# Fitting an antibody to the helices of a VbhA domain

The site on this antitoxin VbhA domain-containing protein from Sphingobium poses a problem of mixed chemistry. Its helices place acidic side chains beside hydrophobic ones, and a short connecting loop offers backbone groups for hydrogen bonding. An antibody must cover the greasy patches while leaving the polar groups either a partner or access to water. Every structure and binding outcome here is a computational prediction, not an experimental measurement.

Target sequence: MSMSDPMKFASQASEMSDREIFDSIHAVGSGENDRDFNTAIFDEAQLRGMLSASEVDAIMASDRSAD

Starting antibody Fv: VH: QVQLVQSGAEVKKPGSSVKVSCKASGYTSSFSSIEWVRQAPGQGLEWMGIILFHSGRTDYNQRFKGRVTITADESTSTAYMELSSLRSEDTAVYYCARQPDGSQAVLGLWGQGTLVTVSS VL: DIVMTQTPLSLSVTPGQPASISCRSSQSLLRNDGNTNLHWYLQKPGQSPQLLIYEVSNRFSGVPDRFSGSGSGTDFTLKISRVEAEDVGVYYCMQTGENPKTFGQGTKLEIK

In silico complex, binder last:
């Protein structure tokens, strides 16, 4: 199943459990997932109060430096 | 220093709508957000919803049943909260709030509040 | 919705004496990552709420060390070791682990 559609990623994230979102956040640093998918995960985590803007910035900065 | 400056007090009739603005000054991250909280006179705090600036995505307290709409203009760093079909029990001070930049502190920065009075 | 219940709803304290405010949630606030999204705010008369404590026990910048938070699961406490005149206002706990975010009813602290 393709997950390349940005609207599909947002819909997928909205249906994920808190545990699934949490696990997906921890997988971001691996560089394995689509950037649009990671953004949808961060948006959902932020909407749910699981992550702050500062936490997202730190994770994204860490991921970028690993490149 | 980051500040949240809200629009001025409003007096409204039942059945109308109100739109309150909240302008953030200073630096904001690309994942910055604004949340809205209201407080009826002599009452406690009630969370209304959140908007993410970069995507425009929102989440709302279902007790408002689609009467609340939160929008943002990223270019002006301004968020808006519109409450429709106003009733007398919507008389409240409406606050915007956010997490301070570089901090884990949830809702550590608050606007000054906007009194909305709904009178029949 | 997670219901947050504060006790007492009103508290009258002699200056220099300790104060303690309880907050109980209708379900556990412990997250899978070990964090607990329970926060404390003070609203002084005529002012916007101000953050005191975030994630149970972390004092926000500029908050005096006479304020401390503790608790776990569903049961949380804010303590003021020595109440001062500037501490007057209404104290709220808030949970942010699940939307809608919810506040306790508030505890009004007054000076005797």
């Amino acid at each position: 199943m393709s997950m390349s559609d940005p609207m599909k990623f947002a819909s997928q994230a909205s249906e994920m459990s808190d545990r699934e979102i949490f696990d997906s956040i921890h997988a971001v640093g691996s560089g394995e997932n689509d950037r649009d998918f990671n953004t949808a995960i961060f948006d959902e985590a932020q909407l749910r109060g699981m992550l702050s803007a500062s936490e997202v910035d730190a994770i994204m900065a860490s991921d970028r430096s690993a490149d | 220093q980051v500040q949240l400056v809200q629009s001025g007090a409003e007096v409204k009739k039942p059945g109308s709508s109100v739109k309150v603005s909240c302008k953030a000054s200073g630096y904001t991250s690309s994942f910055s957000s604004i949340e809205w909280v209201r407080q009826a006179p002599g009452q406690g705090l009630e969370w209304m919803g959140i908007i993410l600036f970069h995507s425009g995505r929102t989440d709302y307290n279902q007790r408002f049943k689609g009467r609340v709409t939160i929008t943002a203009d990223e270019s002006t760093s301004t968020a808006y909260m519109e409450l429709s079909s106003l009733r007398s029990e919507d008389t409240a001070v409406y606050y915007c709030a956010r997490q301070p930049d570089g901090s884990q502190a949830v809702l550590g920065l608050w606007g000054q509040g906007t009194l909305v009075t709904v009178s029949s | 919705d997670i219901v947050m219940t504060q006790t007492p709803l009103s508290l009258s304290v002699t200056p220099g004496q300790p104060a303690s405010i309880s907050c109980r949630s209708s379900q556990s606030l412990l997250r899978n990552d070990g964090n607990t999204n329970l926060h404390w705010y003070l609203q002084k008369p005529g002012q916007s709420p101000q953050l005191l404590i975030y994630e149970v026990s972390n004092r926000f910048s500029g908050v005096p060390d006479r304020f401390s938070g503790s608790g776990s699961g569903t049961d949380f406490t804010l303590k003021i070791s020595r109440v001062e005149a500037e501490d007057v206002g209404v104290y709220y706990c808030m949970q942010t682990g699940e939307n809608p975010k919810t506040f306790g009813q508030g505890t009004k602290l007054e000076i005797k």

Numbering is sequential along each chain, and residues without a heavy-chain or light-chain label belong to the target. Each mutant is built on the running best and compared with it, and its substitutions carry forward only if its computed ranking is higher.

## The acidic helix and its neighbours

Light-chain N37Y + N99R ranks about level with the starting design. Light-chain Asn99 hydrogen-bonds to the backbone of Leu47, whereas the arginine forms a salt bridge with Glu44 and sits near the positive Arg48, so attraction and repulsion may cancel. The tyrosine only grazes Gly49 and Met50. Elsewhere, a salt bridge to Asp18 appears and a hydrogen bond to Ser54 disappears.

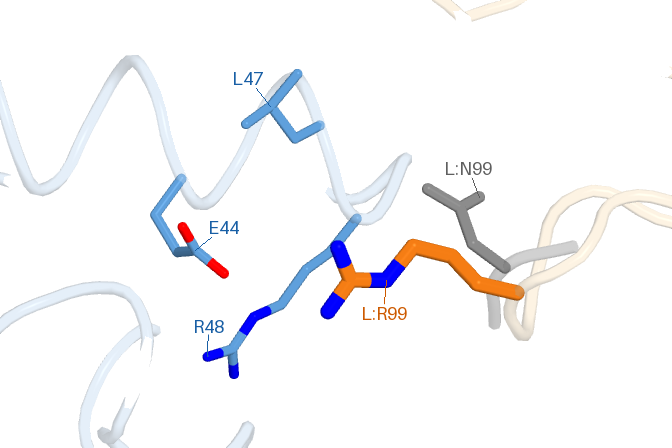
Light-chain N99R is shown with the old side chain in gray, the new one in orange, and target Glu44, Leu47 and Arg48 in blue. These views use one predicted model apiece and draw its polar contacts as dashes; the text follows the consensus of the predictions, so the two can differ.

Heavy-chain R57V + Q104P with light-chain G97L also leaves the ranking essentially unchanged. Heavy-chain Arg57 lies against Asp43 and Leu47 and pairs with Glu44, while valine keeps only the Leu47 contact. Proline gives up the glutamine's contact with Glu55, and the leucine hardly reaches Arg48. The Glu44 salt bridge appears dispensable, perhaps because water competes well for these charges.

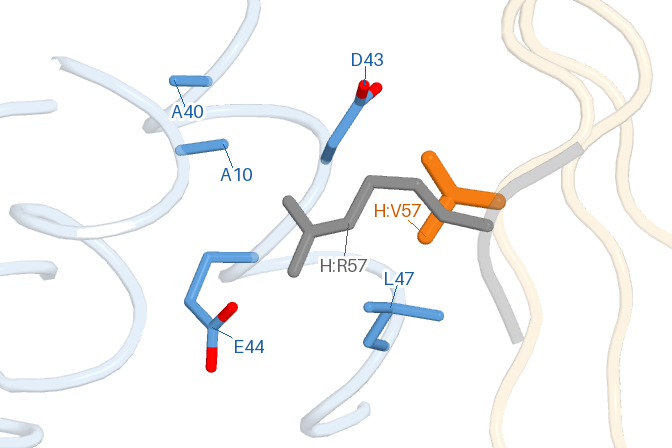
Heavy-chain R57V is shown beside target Asp43, Glu44 and Leu47.

With heavy-chain L52G + Q99L, the modelled interaction gets weaker. In the running best, heavy-chain Leu52 rests against Asp43, Gln46 and Leu47, and heavy-chain Gln99 hydrogen-bonds to Ser52. The mutant cannot be placed reliably, so its contacts are unknown. Either removing the hydrophobic side chain or replacing the amide could be responsible.

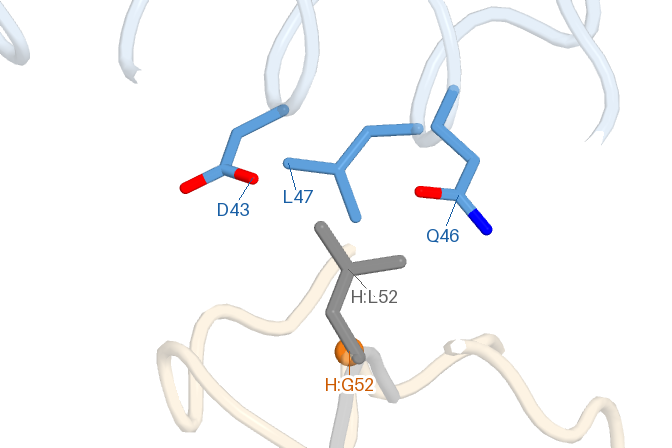
Heavy-chain L52G is overlaid on the earlier design's pose, with target Asp43, Gln46 and Leu47.

Heavy-chain S29F + H54Y with light-chain E98Q ranks lower. Before the change, heavy-chain Ser29 hydrogen-bonds to Asp57 and heavy-chain His54 to Asp43, while light-chain Glu98 only brushes Arg48. The mutant's binding geometry is uncertain, but larger rings may fit poorly where compact polar groups meet carboxylates.

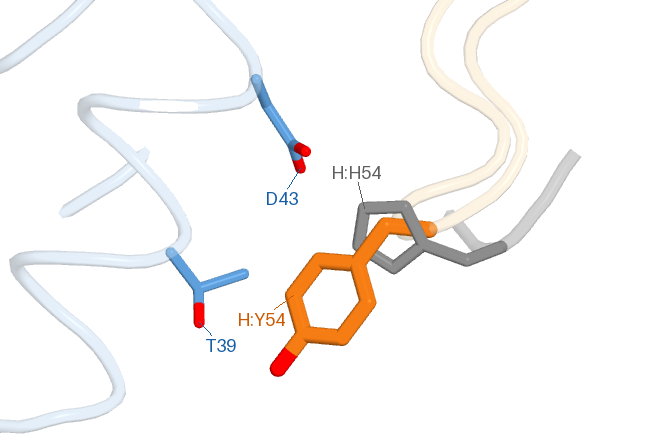
Heavy-chain H54Y is superimposed on the earlier design's pose near target Thr39 and Asp43.

## The hydrophobic patches and the surface between them

Heavy-chain T58F with light-chain N32V is favored by the calculation and becomes the running best. Light-chain Asn32 in CDR-L1 merely skims Asp18, Arg19 and Phe22, whereas valine settles against Asp18 and Phe22. Heavy-chain Gln99 also gains a hydrogen bond to the Ala53 backbone. The new phenylalanine stays at the fringe of Leu47, so valine meeting an aromatic ring is the likelier explanation, although this pair does not isolate it.

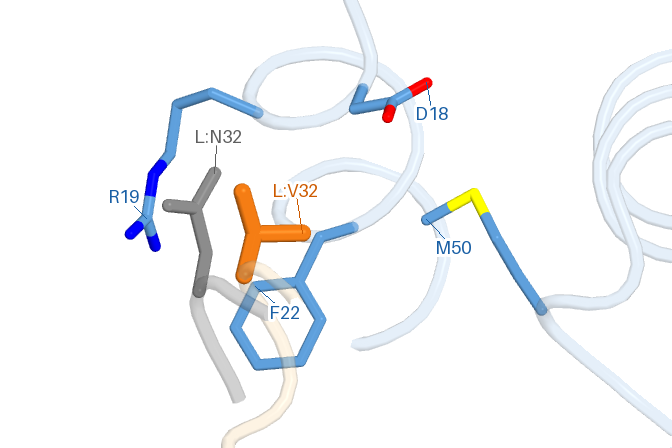
Light-chain N32V is shown with target Asp18, Arg19, Phe22 and Met50.

Heavy-chain F31Y + R57K makes no clear difference to the ranking. The tyrosine in CDR-H1 keeps the backbone hydrogen bond to Gln46 and the packing against Ala53 and Val56, and it exchanges Phe42 for Asp57 and Met60. Lysine pairs with Asp43 but loses the arginine's contacts with Ala10, Ala40, Glu44 and Leu47. The substitutions may offset each other, or both may matter little.

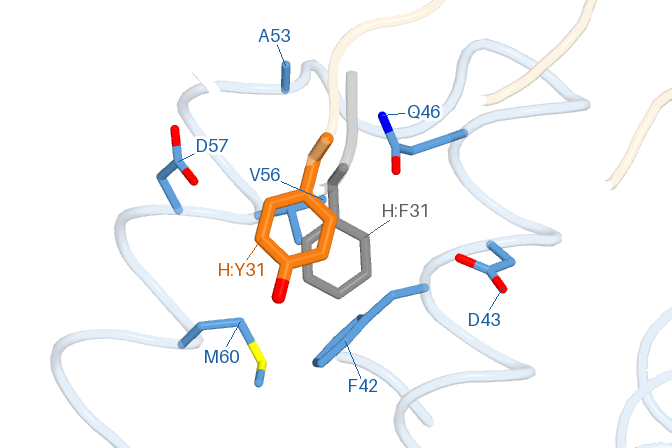
Heavy-chain F31Y is shown among target Phe42, Gln46, Ala53, Val56, Asp57 and Met60.

Heavy-chain L52G + Q99Y is expected to be a far weaker binder, and no dependable model of its complex emerges. Glycine again removes the side chain covering Asp43, Gln46 and Leu47. Tyrosine puts a large ring where heavy-chain Gln99 fits against Ser52 and bonds to the Ala53 backbone. A cavity combined with crowding is a plausible cause.

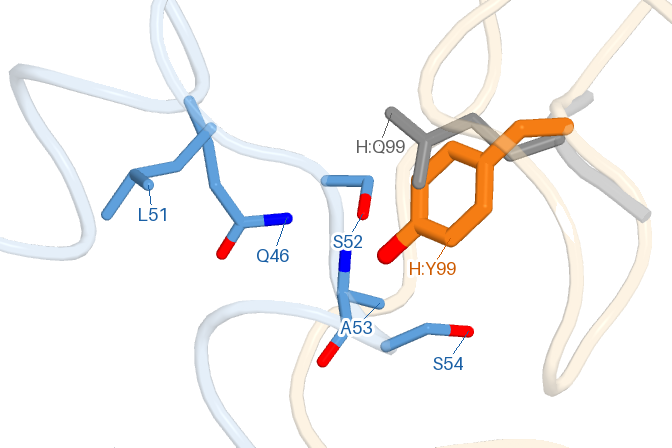
Heavy-chain Q99Y is laid onto the earlier design's pose beside target Leu51, Ser52, Ala53 and Ser54.

Heavy-chain R57V + F58Y + S103Y roughly ties with the running best. Valine again retains only Leu47, which heavy-chain Tyr58 scarcely reaches. Heavy-chain Tyr103 loses the backbone hydrogen bonds that serine makes to Ser52 and Ser54, and the bond to Ala53 goes too. New contacts may compensate, since heavy-chain Gln104 now meets Glu55 and the Met50 backbone, and heavy-chain Phe31 reaches Asp57.

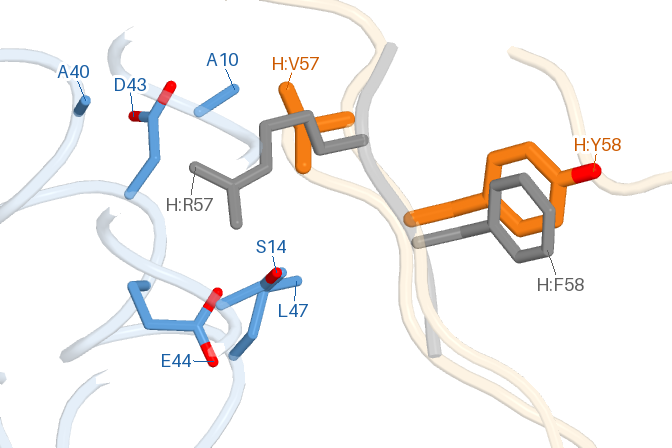
Heavy-chain R57V + F58Y is shown with target Ala10, Asp43, Glu44 and Leu47.

Heavy-chain F31Y + S32T + F58T ranks higher and is carried forward. The tyrosine again trades Phe42 for Asp57 and Met60 while holding Gln46, Ala53 and Val56. Heavy-chain Thr32 and the restored heavy-chain Thr58 remain marginal to Ala53 and Leu47, respectively. Broader coverage of the helix may explain the gain, though the threonines could help by shaping their loops. The phenylalanine at heavy-chain position 58 is evidently not required.

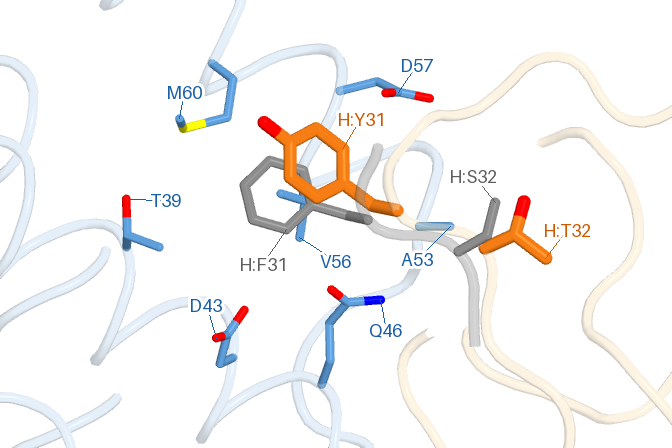
Heavy-chain F31Y + S32T is shown facing target Gln46, Ala53, Val56, Asp57 and Met60.

## The connecting loop and the light-chain edge

With heavy-chain S103G and light-chain N37K, the modelled interaction gets stronger, and both join the running best. Glycine preserves the serine's backbone hydrogen bond to Ser52, which needs no side chain. Lysine just reaches Gly49, where the asparagine has no stable contact, and light-chain Arg31 loses its bond to the Gly49 backbone. These contacts do not explain the gain. Easier bending of CDR-H3 or added positive charge near an acidic target might contribute.

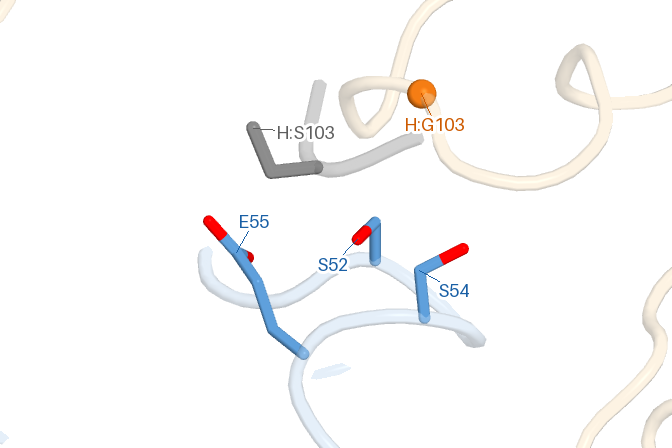
Heavy-chain S103G is shown next to target Ser52, Ser54 and Glu55.

Light-chain D33Y + K37L is disfavored by the calculation. Tyrosine keeps the aspartate's contact with Phe22 and adds Met50, while leucine, like lysine, only grazes Gly49. However, heavy-chain Ala105 loses its packing against Gly49. The added bulk may disturb how CDR-H3 sits on the target loop, so extra hydrophobic contact need not be a net gain.

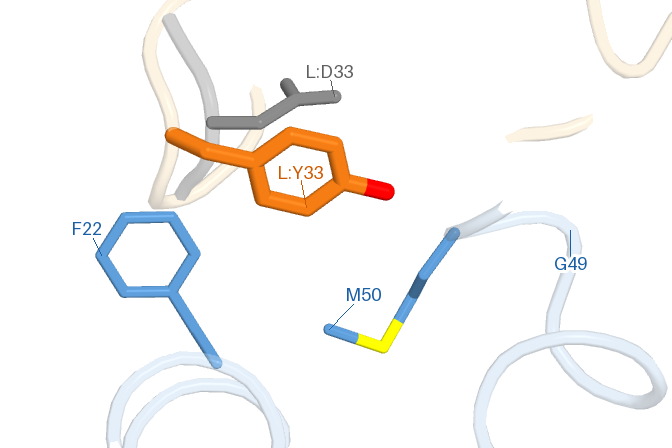
Light-chain D33Y is shown with target Phe22, Gly49 and Met50.

Heavy-chain Q99D with light-chain V32S ranks about the same. Aspartate reproduces the glutamine's contacts with Ser52 and the Ala53 backbone. Serine keeps Phe22 but loses the valine's contacts with Asp18 and Arg19. Light-chain Arg31 may make up the difference by pairing with Asp18 and bonding to the Arg48 backbone.

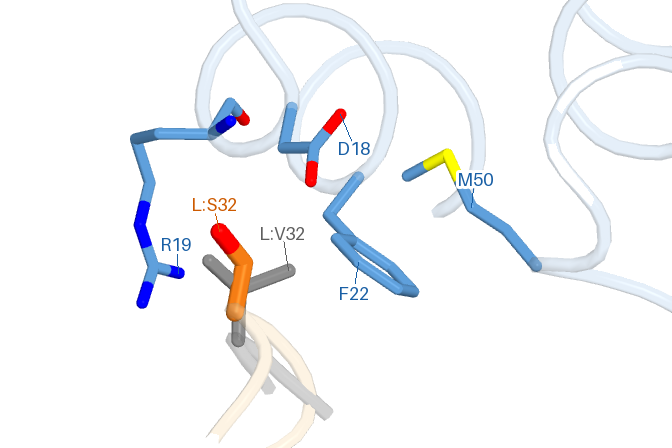
Light-chain V32S is shown near target Asp18, Arg19 and Phe22.

Heavy-chain I50W with light-chain D33M ranks far lower. In the running best, heavy-chain Ile50 lies against Leu47 and light-chain Asp33 against Phe22. The calculation finds no trustworthy arrangement for the mutant. Tryptophan may be too large for the space beside Leu47, but the methionine could share the blame.

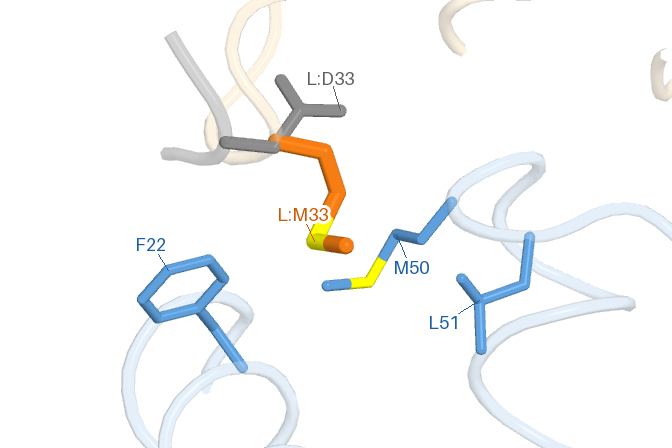
Light-chain D33M is shown beside target Phe22, Met50 and Leu51.

## The aspartates facing CDR-H1 and CDR-H2

Heavy-chain H54Y + Q99N with light-chain V32S is expected to be a weaker binder. Tyrosine loses the histidine's hydrogen bond to Asp43 and only brushes Thr39. Asparagine stays against Ser52 without bonding to Ala53, and serine retains only Arg19 from the valine's patch. Since the serine is tolerated in an earlier mutant, the missing hydrogen bonds are the likelier cause.

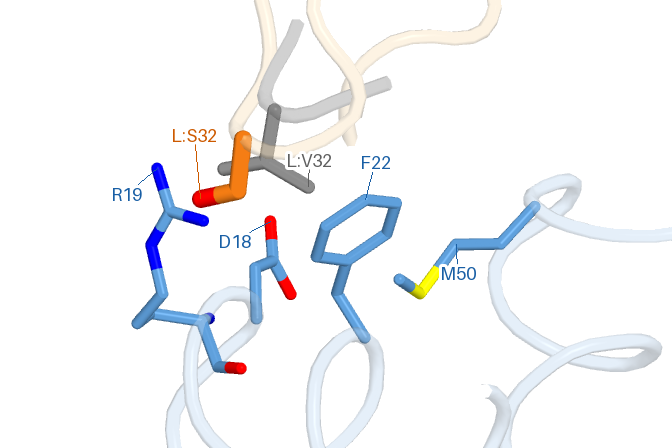
Light-chain V32S is shown with target Asp18, Arg19, Phe22 and Met50.

Heavy-chain S29F + Y31N + Q104E is also disfavored by the calculation. Phenylalanine cannot make the serine's hydrogen bond to Asp57. Asparagine supplies its own bond to Asp57 and keeps the backbone bond to Gln46, but gives up the ring's packing against Ala53, Val56 and Met60. Glutamate remains peripheral to Ser52, and heavy-chain Gly102 loses its bond to Ser54. New polar contacts with Ala40, Asp18 and Arg48 apparently fail to repay these losses.

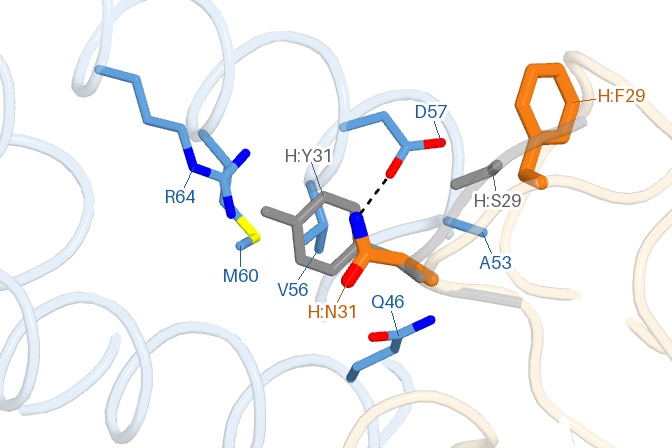
Heavy-chain S29F + Y31N is shown with target Gln46, Ala53, Val56, Asp57 and Met60.

With heavy-chain Y31F + H54Y, the modelled interaction gets weaker. Heavy-chain Phe31 keeps the same partners as the tyrosine it replaces, whereas heavy-chain Tyr54 loses Asp43 and finds no lasting contact. This is the clearest suggestion that the histidine's hydrogen bond matters, although the hydroxyl removed at heavy-chain position 31 may also count.

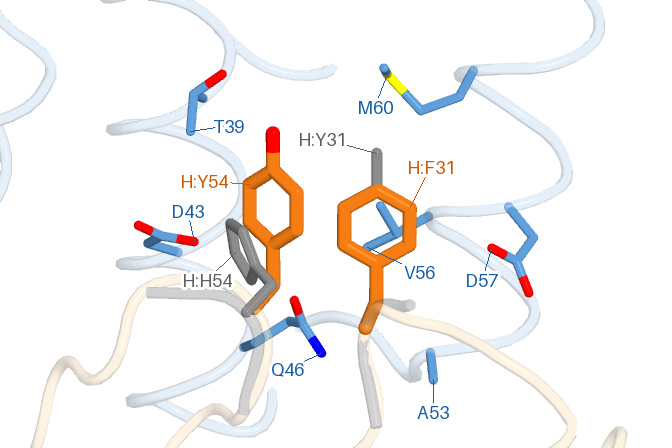
Heavy-chain Y31F + H54Y is shown with target Thr39, Asp43, Gln46, Val56 and Met60.

Heavy-chain Y31N + T58H with light-chain K37T comes out about even with the running best. Here asparagine loses Met60 but holds Gln46, Ala53 and Val56 and bonds to Asp57. Histidine stays at the edge of Leu47, and the light-chain threonine makes no persistent contact. Added bonds from heavy-chain Arg57 to the Ala40 backbone, and from light-chain Arg31 to the Arg48 and Gly49 backbones, may help. A ring at heavy-chain position 31 thus seems replaceable when the surrounding contacts survive.

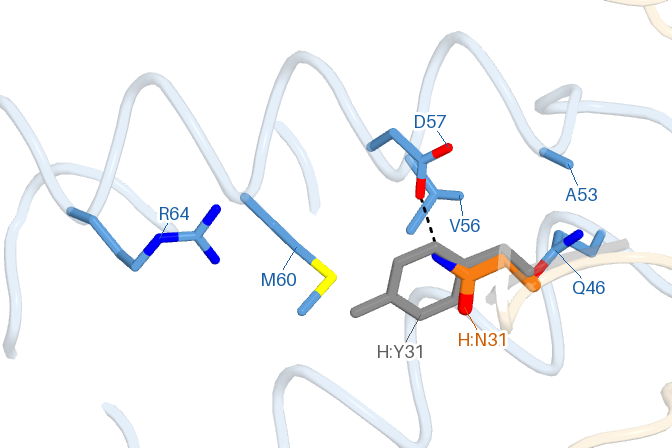
Heavy-chain Y31N is shown among target Gln46, Ala53, Val56, Asp57 and Met60.

## The whole interface

The overall best design carries heavy-chain F31Y + S32T + S103G and light-chain N32V + N37K. It ranks far higher than the start, and its interface is predicted with confidence.

Final sequence: VH: QVQLVQSGAEVKKPGSSVKVSCKASGYTSSYTSIEWVRQAPGQGLEWMGIILFHSGRTDYNQRFKGRVTITADESTSTAYMELSSLRSEDTAVYYCARQPDGGQAVLGLWGQGTLVTVSS VL: DIVMTQTPLSLSVTPGQPASISCRSSQSLLRVDGNTKLHWYLQKPGQSPQLLIYEVSNRFSGVPDRFSGSGSGTDFTLKISRVEAEDVGVYYCMQTGENPKTFGQGTKLEIK

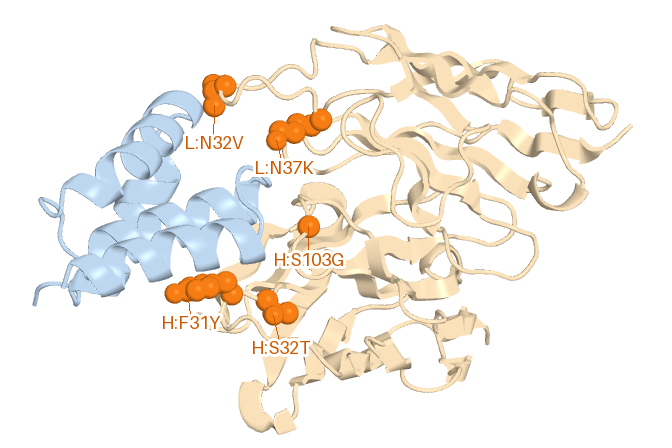
The final complex is shown with the target in pale blue, the binder in pale orange, and side chains that differ from the start as orange spheres.

On the acidic helix, the predictions favor medium-sized aliphatic side chains around Leu47, supplied by heavy-chain Ile50 and Leu52, beside compact hydrogen-bond donors for Asp43, supplied by heavy-chain His54 and Ser55. On the next helix, they favor heavy-chain Ser29 as a partner for Asp57, and a residue at heavy-chain position 31 that covers Ala53 and Val56, with tyrosine also reaching Met60.

Around Ser52 to Ser54, the favored design uses the backbones of heavy-chain Gly102 and Gly103, a small heavy-chain Ala105, and a polar side chain at heavy-chain position 99 that reaches the Ala53 backbone. Light-chain Val32 and Asp33 cover Phe22, and light-chain Asn99 bonds to the Leu47 backbone. Heavy-chain positions 57 and 58 are comparatively permissive.

The substitutions to avoid are known only from combinations. The predictions disfavor mutants that strip the side chain from heavy-chain Leu52, put large rings at heavy-chain positions 29, 50 or 54, or place bulky hydrophobic groups at heavy-chain position 99 or light-chain position 33. Overall, they favor close, modestly sized packing that leaves the hydrogen bonds to the target's aspartates intact.